# Designing a minibinder for a Serratia OsmC family protein

The target is an OsmC family protein from Serratia.

Target sequence: MHGPGRGTIPDELLVSAAGSCFLMSLTYILQNTDIEVIKVQINSVGKFEVSDTGIRFRELEHVADITLEKPLDNQNEAIADIIEKADERCMVSHTLPPTVKTSVIPRILIHGK

Starting binder: QRRVRFSATIHNPRALAPPPDPDDPEEGLFRLTVRATELDDGTLRIEMRSEFTPANGPPPYVVSVMTGTATRTDDDDD

Folding the sequences together gives this model.
């Protein structure tokens, strides 16, 4: 009871590192474009399997909310390309073993809507 | 099943420092410093600071600072 969050800090730090790495990679790619981005929010979820032999990291999902100043032509395709480049750059994504299923879901938001 | 959530926001990403020159790669070491603070509701406030130390020259400099939150939920999925 005392310290259930404390006993799980490493897995929280692991998911935070993965989410932070992806968010920074995404920000870097966006800086290299002409797109006017108001903000980027990442929501990362790690799923762990708990068994008799221990805890196994199984899934990592990033939901990236990208708020644009104004709509873009072909914005879904443009954002998908940016996400692919960000994932390529993120070292944490490439450090995880292939048994961890990773996915990224972009969501495009327009400022003022 | 155990779920761990992390959330963080960067405002106005274009205002961050310019990206490094890809045609002039710099050797060095990144250092990530993490501070985790447990809030009253069990949420972790995560502060991350990334510094780069060039191999043969200038002192280390801060590449990024990020603040986010993390939570944990255990699901009994049987």
């Amino acid at each position: 009871m005392h310290g259930p969050g404390r006993g799980t800090i490493p897995d929280e730090l692991l998911v935070s590192a993965a989410g932070s790495c992806f968010l920074m990679s995404l920000t870097y790619i966006l800086q290299n474009t002409d797109i006017e981005v108001i903000k980027v929010q990442i929501n990362s979820v790690g799923k762990f399997e708990v068994s008799d032999t221990g805890i196994r990291f199984r899934e990592l999902e990033h939901v990236a909310d990208i708020t644009l100043e104004k709509p873009l032509d072909n914005q879904n395709e443009a954002i998908a390309d940016i996400i692919e480049k960000a994932d390529e750059r993120c070292m944490v994504s490439h450090t995880l073993p292939p048994t961890v299923k990773t996915s990224v879901i972009p969501r495009i938001l327009i400022h003022g809507k | 099943q155990r779920r761990v959530r992390f959330s963080a926001t960067i405002h106005n990403p274009r205002a961050l420092a310019p990206p490094p020159d890809p045609d002039d790669p710099e050797e060095g070491l990144f250092r990530l410093t993490v501070r985790a603070t447990e809030l009253d509701d069990g949420t972790l406030r995560i502060e991350m600071r990334s510094e780069f130390t060039p191999a043969n020259g200038p002192p280390p400099y801060v590449v990024s600072v990020m603040t986010g939150t993390a939570t944990r939920t255990d699901d009994d999925d049987d």

All structures here are computed, and whether a mutation strengthens, weakens or preserves binding is a prediction rather than a measurement.

## The first strand and its surroundings

Does mutating the binder's arginine 3 to lysine, phenylalanine 6 to valine, proline 20 to aspartate and arginine 72 to tyrosine leave predicted binding unchanged? Phe6 lies against the target's helix from Val15 to Ser20. Arg3 sits near the target's like-charged Lys47, Pro20 touches its Tyr28, and Arg72 hydrogen-bonds to its Thr8.

Result: No, predicted binding goes down, and the variant cannot be placed reliably. Valine may leave a gap where the ring was, but no mutation can be singled out.

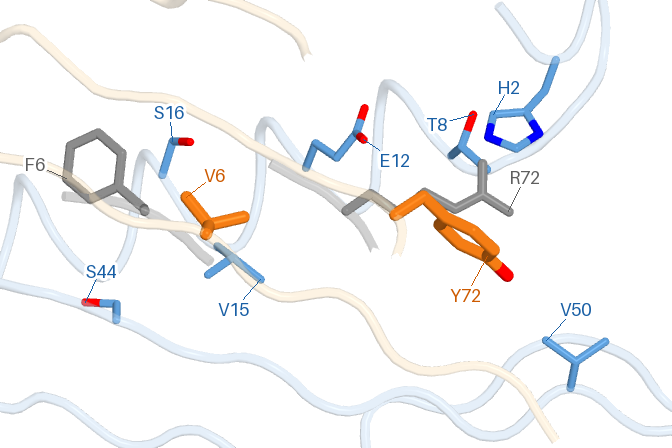
Phenylalanine 6 to valine and arginine 72 to tyrosine near the target's Thr8, Val15 and Ser16, with old side chains gray, new ones orange and target residues blue. These views use one predicted model apiece and draw its polar contacts as dashes; only those that persist from model to model count as bonds in the text.

Should I expect binder isoleucine 10 to valine to boost binding? This first-strand residue touches the target's Leu23 and Thr27, and its backbone pairs with Val40.

Result: No, expect about the same binding. Valine loses Thr27 but keeps Leu23 and the backbone pairing, which probably matter more. The starting design remains the running best.

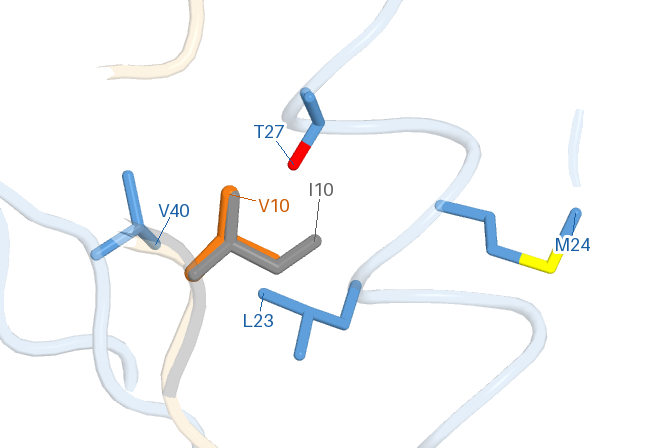
Isoleucine 10 to valine beside the target's Leu23, Thr27 and Val40.

Is it favourable to mutate binder arginine 2 to lysine, valine 4 to isoleucine, alanine 17 to glutamine and alanine 36 to glutamate? Arg2 forms a salt bridge with the target's Asp11, and Val4 nestles among its Asp11, Glu12, Val15 and Phe48. The alanines only graze the target.

Result: Unfavourable, by the prediction, with no dependable binding arrangement. Crowding at position 4 or a poorer salt bridge could contribute, though neither is tested separately.

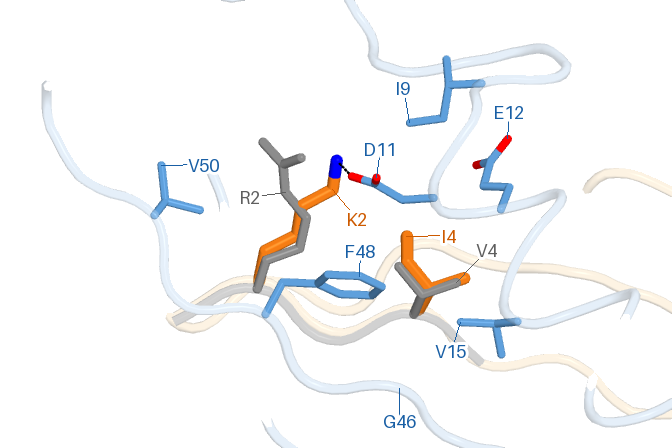
Valine 4 to isoleucine and arginine 2 to lysine near the target's Asp11, Val15 and Phe48.

Does binder phenylalanine 6 to tryptophan leave predicted binding unchanged? The ring covers the target's Val15, Ser16, Gly19, Ser20 and Ile42.

Result: Yes, essentially unchanged, so it is not adopted. Tryptophan keeps the helix contacts but loses Ile42, and the binder's Ser7 gives up its hydrogen bonds. The small target residues here seem to leave room for either ring.

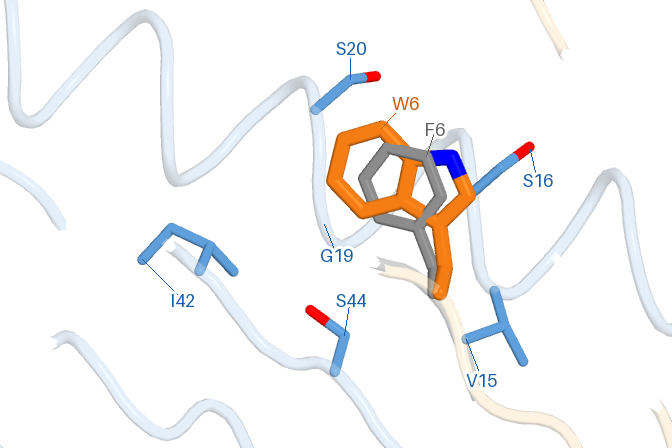
Phenylalanine 6 to tryptophan over the target's Val15, Ser16, Gly19 and Ser20.

## Around the target's Leu23 and Gln31

Should I expect binder serine 64 to phenylalanine to boost binding? Ser64, on the fourth strand, only brushes the target's Met24.

Result: Yes, a large boost is predicted, and this becomes the running best. The ring rests against the target's Leu23 and Met24, probably burying a greasy patch that serine is too small and polar to cover. The binder's Pro22 also gains contact with the target's Tyr28.

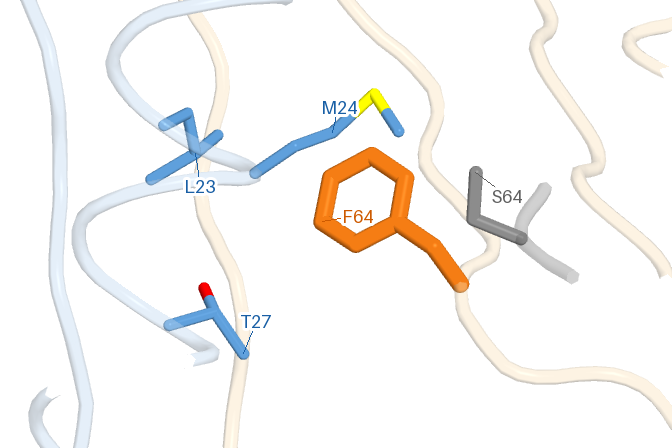
Serine 64 to phenylalanine beside the target's Leu23, Met24 and Thr27.

Could you say whether binder asparagine 12 to glycine is favourable? Asn12 begins the loop after the first strand, and its backbone pairs with the target's Ile38.

Result: Strongly unfavourable, in the model. The pairing survives, but the binder's Pro13 loses its backbone hydrogen bond to the target's Gln31, and Pro22 leaves the target's Tyr28. Glycine's flexibility may unsettle the loop.

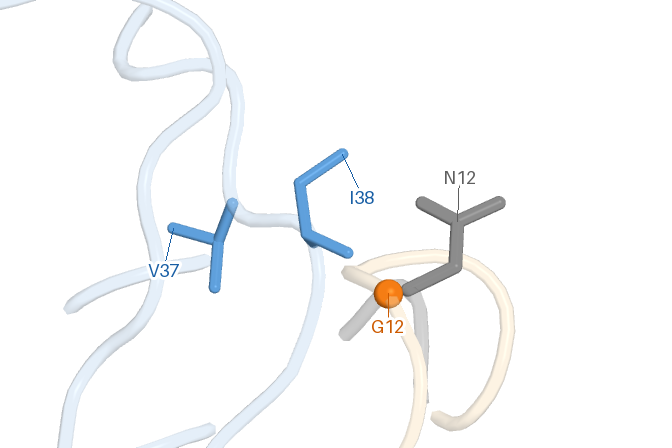
Asparagine 12 to glycine next to the target's Val37 and Ile38.

Does binder asparagine 12 to leucine leave predicted binding unchanged? The asparagine again offers only its backbone to the target's Ile38.

Result: No, predicted binding goes down. Leucine reaches the target's Thr27, Gln31 and Val37, but the binder's Pro13 loses its hold on Gln31 and Val37. Since both replacements disturb Pro13, asparagine probably helps shape this loop, and added contacts do not compensate.

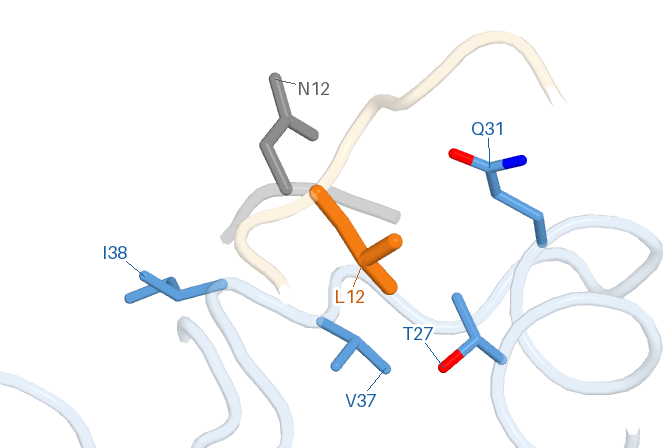
Asparagine 12 to leucine among the target's Thr27, Gln31, Val37 and Ile38.

Should I expect binder isoleucine 10 to valine to boost binding now that Phe64 is present? Ile10 touches the target's Leu23 and pairs with its Val40.

Result: No, expect little change. Both interactions persist, and the binder's Phe64 now reaches the target's Thr27. Either branched side chain seems adequate, and the running best keeps isoleucine.

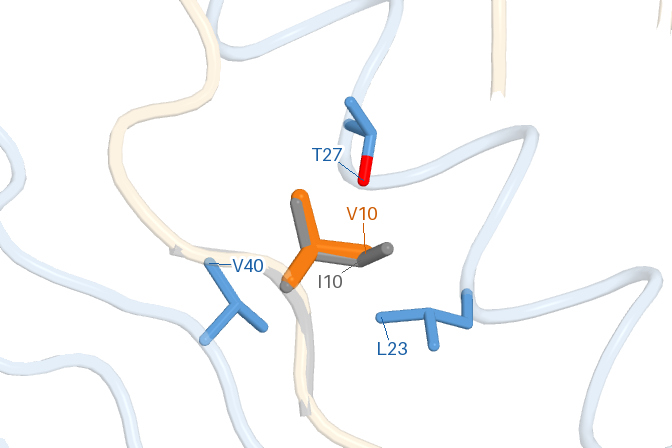
Isoleucine 10 to valine near the target's Leu23, Thr27 and Val40.

## Along the paired strands

Are binder serine 7 to asparagine and serine 50 to arginine favourable together? Ser7 hydrogen-bonds to the target's Asn43 and the backbone of Ile42. Ser50, on the third strand, skims the target's Met24.

Result: Yes, they are predicted to be favourable, and both join the running best. Asn7 keeps those hydrogen bonds and fits more closely against Asn43, while Arg50 lies against Met24, plausibly using its long hydrocarbon stem. Either or both could supply the gain.

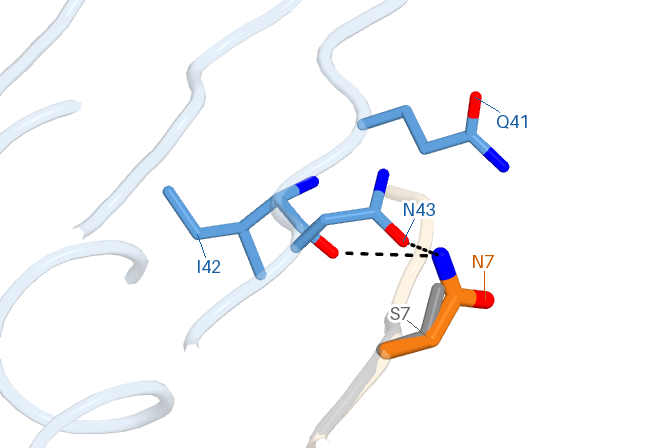
Serine 7 to asparagine opposite the target's Gln41, Ile42 and Asn43.

Does mutating binder glutamine 1 to tyrosine, arginine 3 to alanine, isoleucine 46 to lysine and alanine 70 to lysine leave predicted binding unchanged? Arg3 touches the target's Val45, and Ile46 its Ser16. Gln1 grazes the target's Lys47 and Phe48, and Ala70 its Glu12 and Ser16.

Result: No, predicted binding drops sharply, and no trustworthy complex emerges. The lysines may force long, charged side chains against the target's helix, but that is a guess with so many mutations.

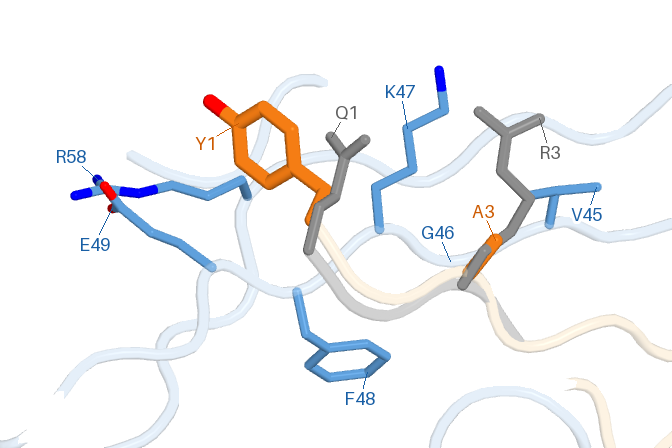
Glutamine 1 to tyrosine and arginine 3 to alanine near the target's Val45, Lys47 and Phe48.

Should I expect binder arginine 5 to glutamate with phenylalanine 6 to tyrosine to boost binding? Arg5 leans on the target's Val45, while Phe6 fits between its helix and its Ile42 and Ser44.

Result: No, expect a decline. Glu5 gains a hydrogen bond to the target's Asn43. Tyr6 gains one to Ser20 but loses Val15 and Ile42. Burying a hydroxyl may cost more than it returns, although the charge reversal could also be responsible.

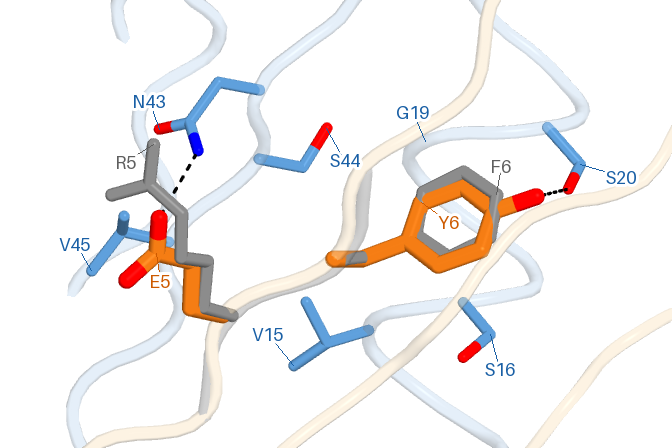
Phenylalanine 6 to tyrosine and arginine 5 to glutamate near the target's Ser20, Asn43 and Val45.

Would binder glutamine 1 to asparagine be favourable? This terminal residue has only glancing contact with the target's Lys47 and Phe48.

Result: Neutral in the prediction, and the running best stands. Asn1 hydrogen-bonds to the backbone of the target's Val50, but a bond at a mobile chain end is probably worth little.

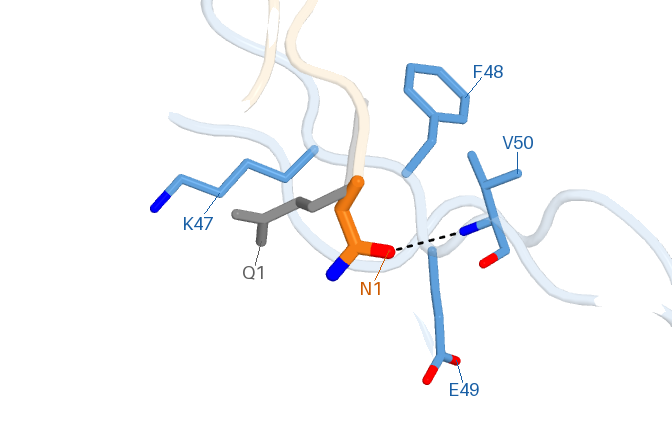
Glutamine 1 to asparagine beside the target's Lys47, Phe48 and Val50.

Does binder valine 4 to lysine with proline 18 to threonine leave predicted binding unchanged? Val4 sits among the target's Asp11, Glu12, Val15 and Phe48, and Pro18 rests on its Tyr28 and Gln31.

Result: No, predicted binding falls steeply, leaving the binder's placement uncertain. Despite the acidic neighbours, lysine may be too long and polar for valine's niche. Losing proline could also loosen the loop.

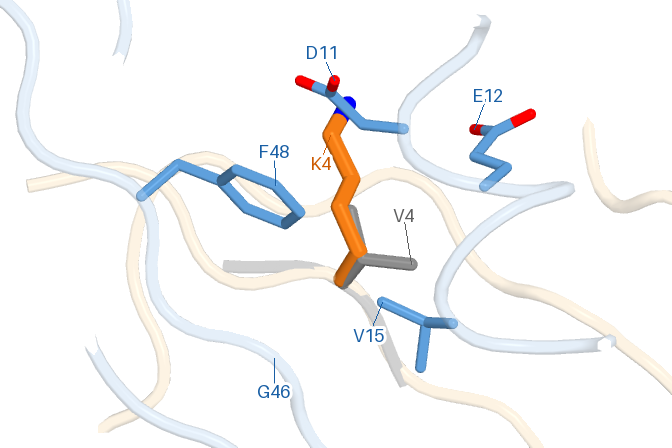
Valine 4 to lysine among the target's Asp11, Glu12, Val15 and Phe48.

Should I expect binder alanine 8 to phenylalanine to boost binding? Ala8 lies midway along the first strand, its backbone paired with the target's Ile42.

Result: No, expect a large decline, with no convincing bound structure. There is probably no room for a ring here, so it would push the paired strands apart.

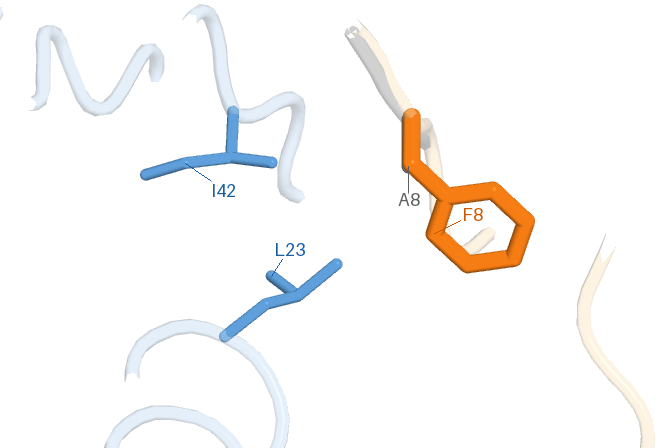
Alanine 8 to phenylalanine by the target's Leu23 and Ile42.

## The sheet and its flanking loops

Is it favourable to mutate binder isoleucine 46 to threonine and aspartate 77 to serine? Ile46, on the third strand, meets the target's Ser16, while Asp77 in the tail makes no lasting contact.

Result: Unfavourable, as computed. Thr46 hardly reaches Ser16, and the binder's Phe6 loses the target's Ser20. Ser77 stays clear of the target, so the smaller, more polar residue at 46 is the likelier cause, though it is not tested alone.

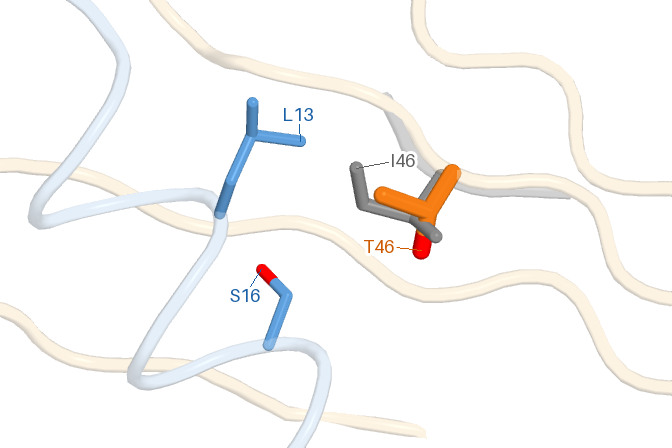
Isoleucine 46 to threonine near the target's Leu13 and Ser16.

Does mutating binder asparagine 7 to glutamine, proline 13 to valine, aspartate 21 to phenylalanine and arginine 72 to tyrosine leave predicted binding unchanged? Asn7 hydrogen-bonds to the target's Ile42 and Asn43, Pro13 to its Gln31, and Arg72 to its Arg6 and Glu12. Asp21 brushes the target's Tyr28.

Result: No, predicted binding goes down. Of those hydrogen bonds, only the one to Asn43 survives. Tyr72 settles against the target's Asp11 and Glu12 without a positive charge to complement them, and Phe21 finds no steady partner. Any of these could contribute.

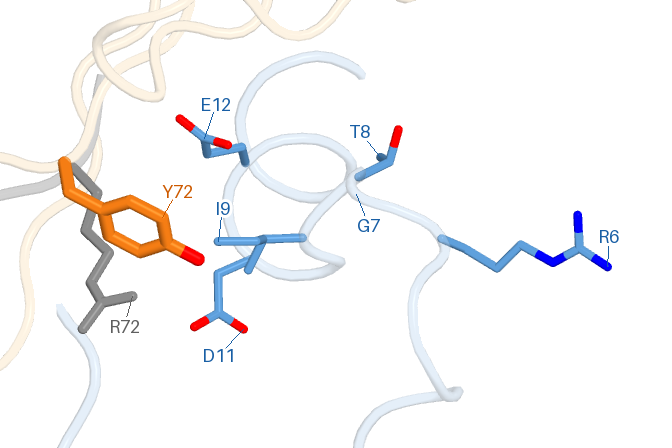
Arginine 72 to tyrosine beside the target's Arg6, Thr8, Asp11 and Glu12.

Should I expect a boost from binder glutamine 1 to asparagine, arginine 5 to threonine, alanine 8 to glycine and isoleucine 10 to valine? Gln1 skims the target's Lys47 and Phe48, Arg5 touches its Val45, Ala8 pairs with its Ile42, and Ile10 contacts its Leu23.

Result: Yes, a boost is predicted, and all four enter the running best. The backbone pairing holds, Asn1 bonds to the target's Val50, and Thr5 makes only light contact. The binder's Glu38 gains hydrogen bonds to the target's Thr8, while Ile46 loses the target's Ser16. Smaller side chains may let the binder settle differently. Asn1 and Val10 are each neutral alone, which hints at Thr5, Gly8 or the combination.

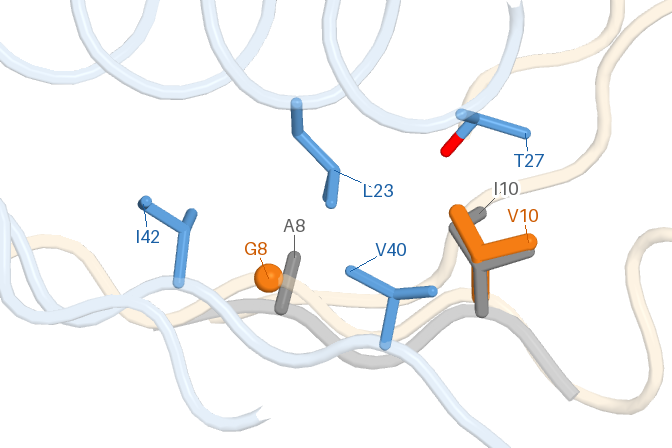
Isoleucine 10 to valine and alanine 8 to glycine near the target's Leu23, Val40 and Ile42.

Could you say whether binder arginine 3 to methionine, asparagine 7 to leucine, proline 13 to glycine and glutamate 38 to leucine are favourable together? Arg3 touches the target's Val45. Asn7, Pro13 and Glu38 hydrogen-bond to its Ile42, Gln31 and Thr8, respectively.

Result: Strongly unfavourable in the prediction, with no credible docked position. Leucine side chains cannot form hydrogen bonds and glycine may slacken the loop, but the individual effects are unknown.

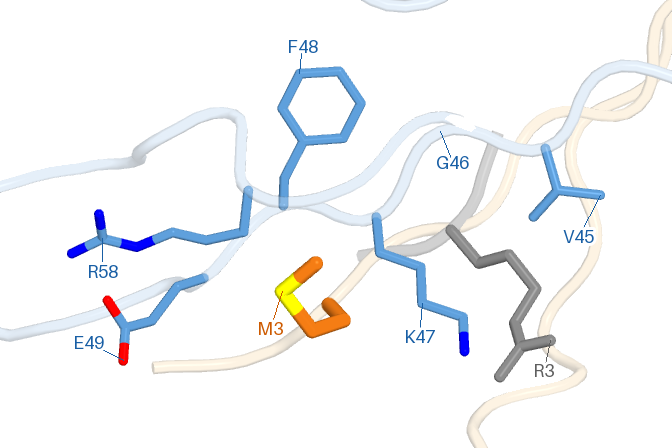
Arginine 3 to methionine near the target's Val45 and Lys47, with the variant laid onto the earlier design's pose.

## What the target wants from a binder

The best design carries Asn1, Thr5, Asn7, Gly8, Val10, Arg50 and Phe64. It is predicted to bind far better than the start, and its interface is modelled with confidence.

Best design: NRRVTFNGTVHNPRALAPPPDPDDPEEGLFRLTVRATELDDGTLRIEMRREFTPANGPPPYVVFVMTGTATRTDDDDD

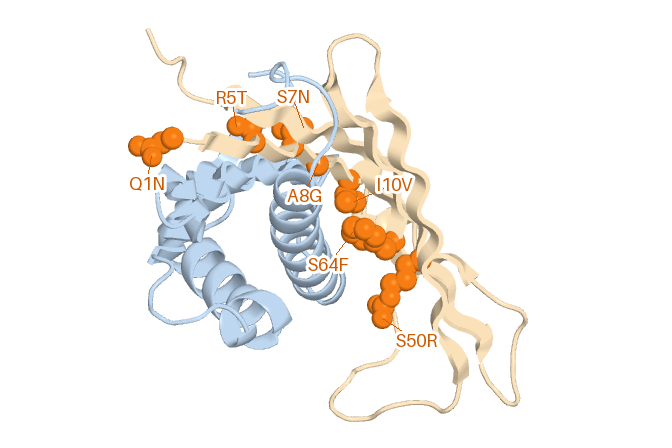
The whole final complex, with the target pale blue, the binder pale orange and side chains that differ from the start as orange spheres.

The predictions favor a binder strand whose backbone, at even positions from 2 to 12, pairs with the target's strand from Phe48 back to Ile38. Along it they favor phenylalanine or tryptophan at 6, a tiny residue at 8, and valine or isoleucine at 10. The clearest single gain comes from phenylalanine at 64, covering the target's Leu23 and Met24. Asparagine at 12 is preferred, apparently for the shape of the loop.

With less direct evidence, they favor keeping compact Val4, hydrophobic Ile46, Arg50 against the target's Met24, and the loop prolines that meet its Tyr28 and Gln31. The same goes for the polar anchors: binder Arg2 to target Asp11, Asn7 to Ile42, Glu38 to Thr8, and Arg72 to Glu12.

They disfavor bulk at 8, glycine or leucine at 12, and possibly lysine at 4 or 46. An added contact is not enough if it disturbs the strand pairing or the neighbouring loop.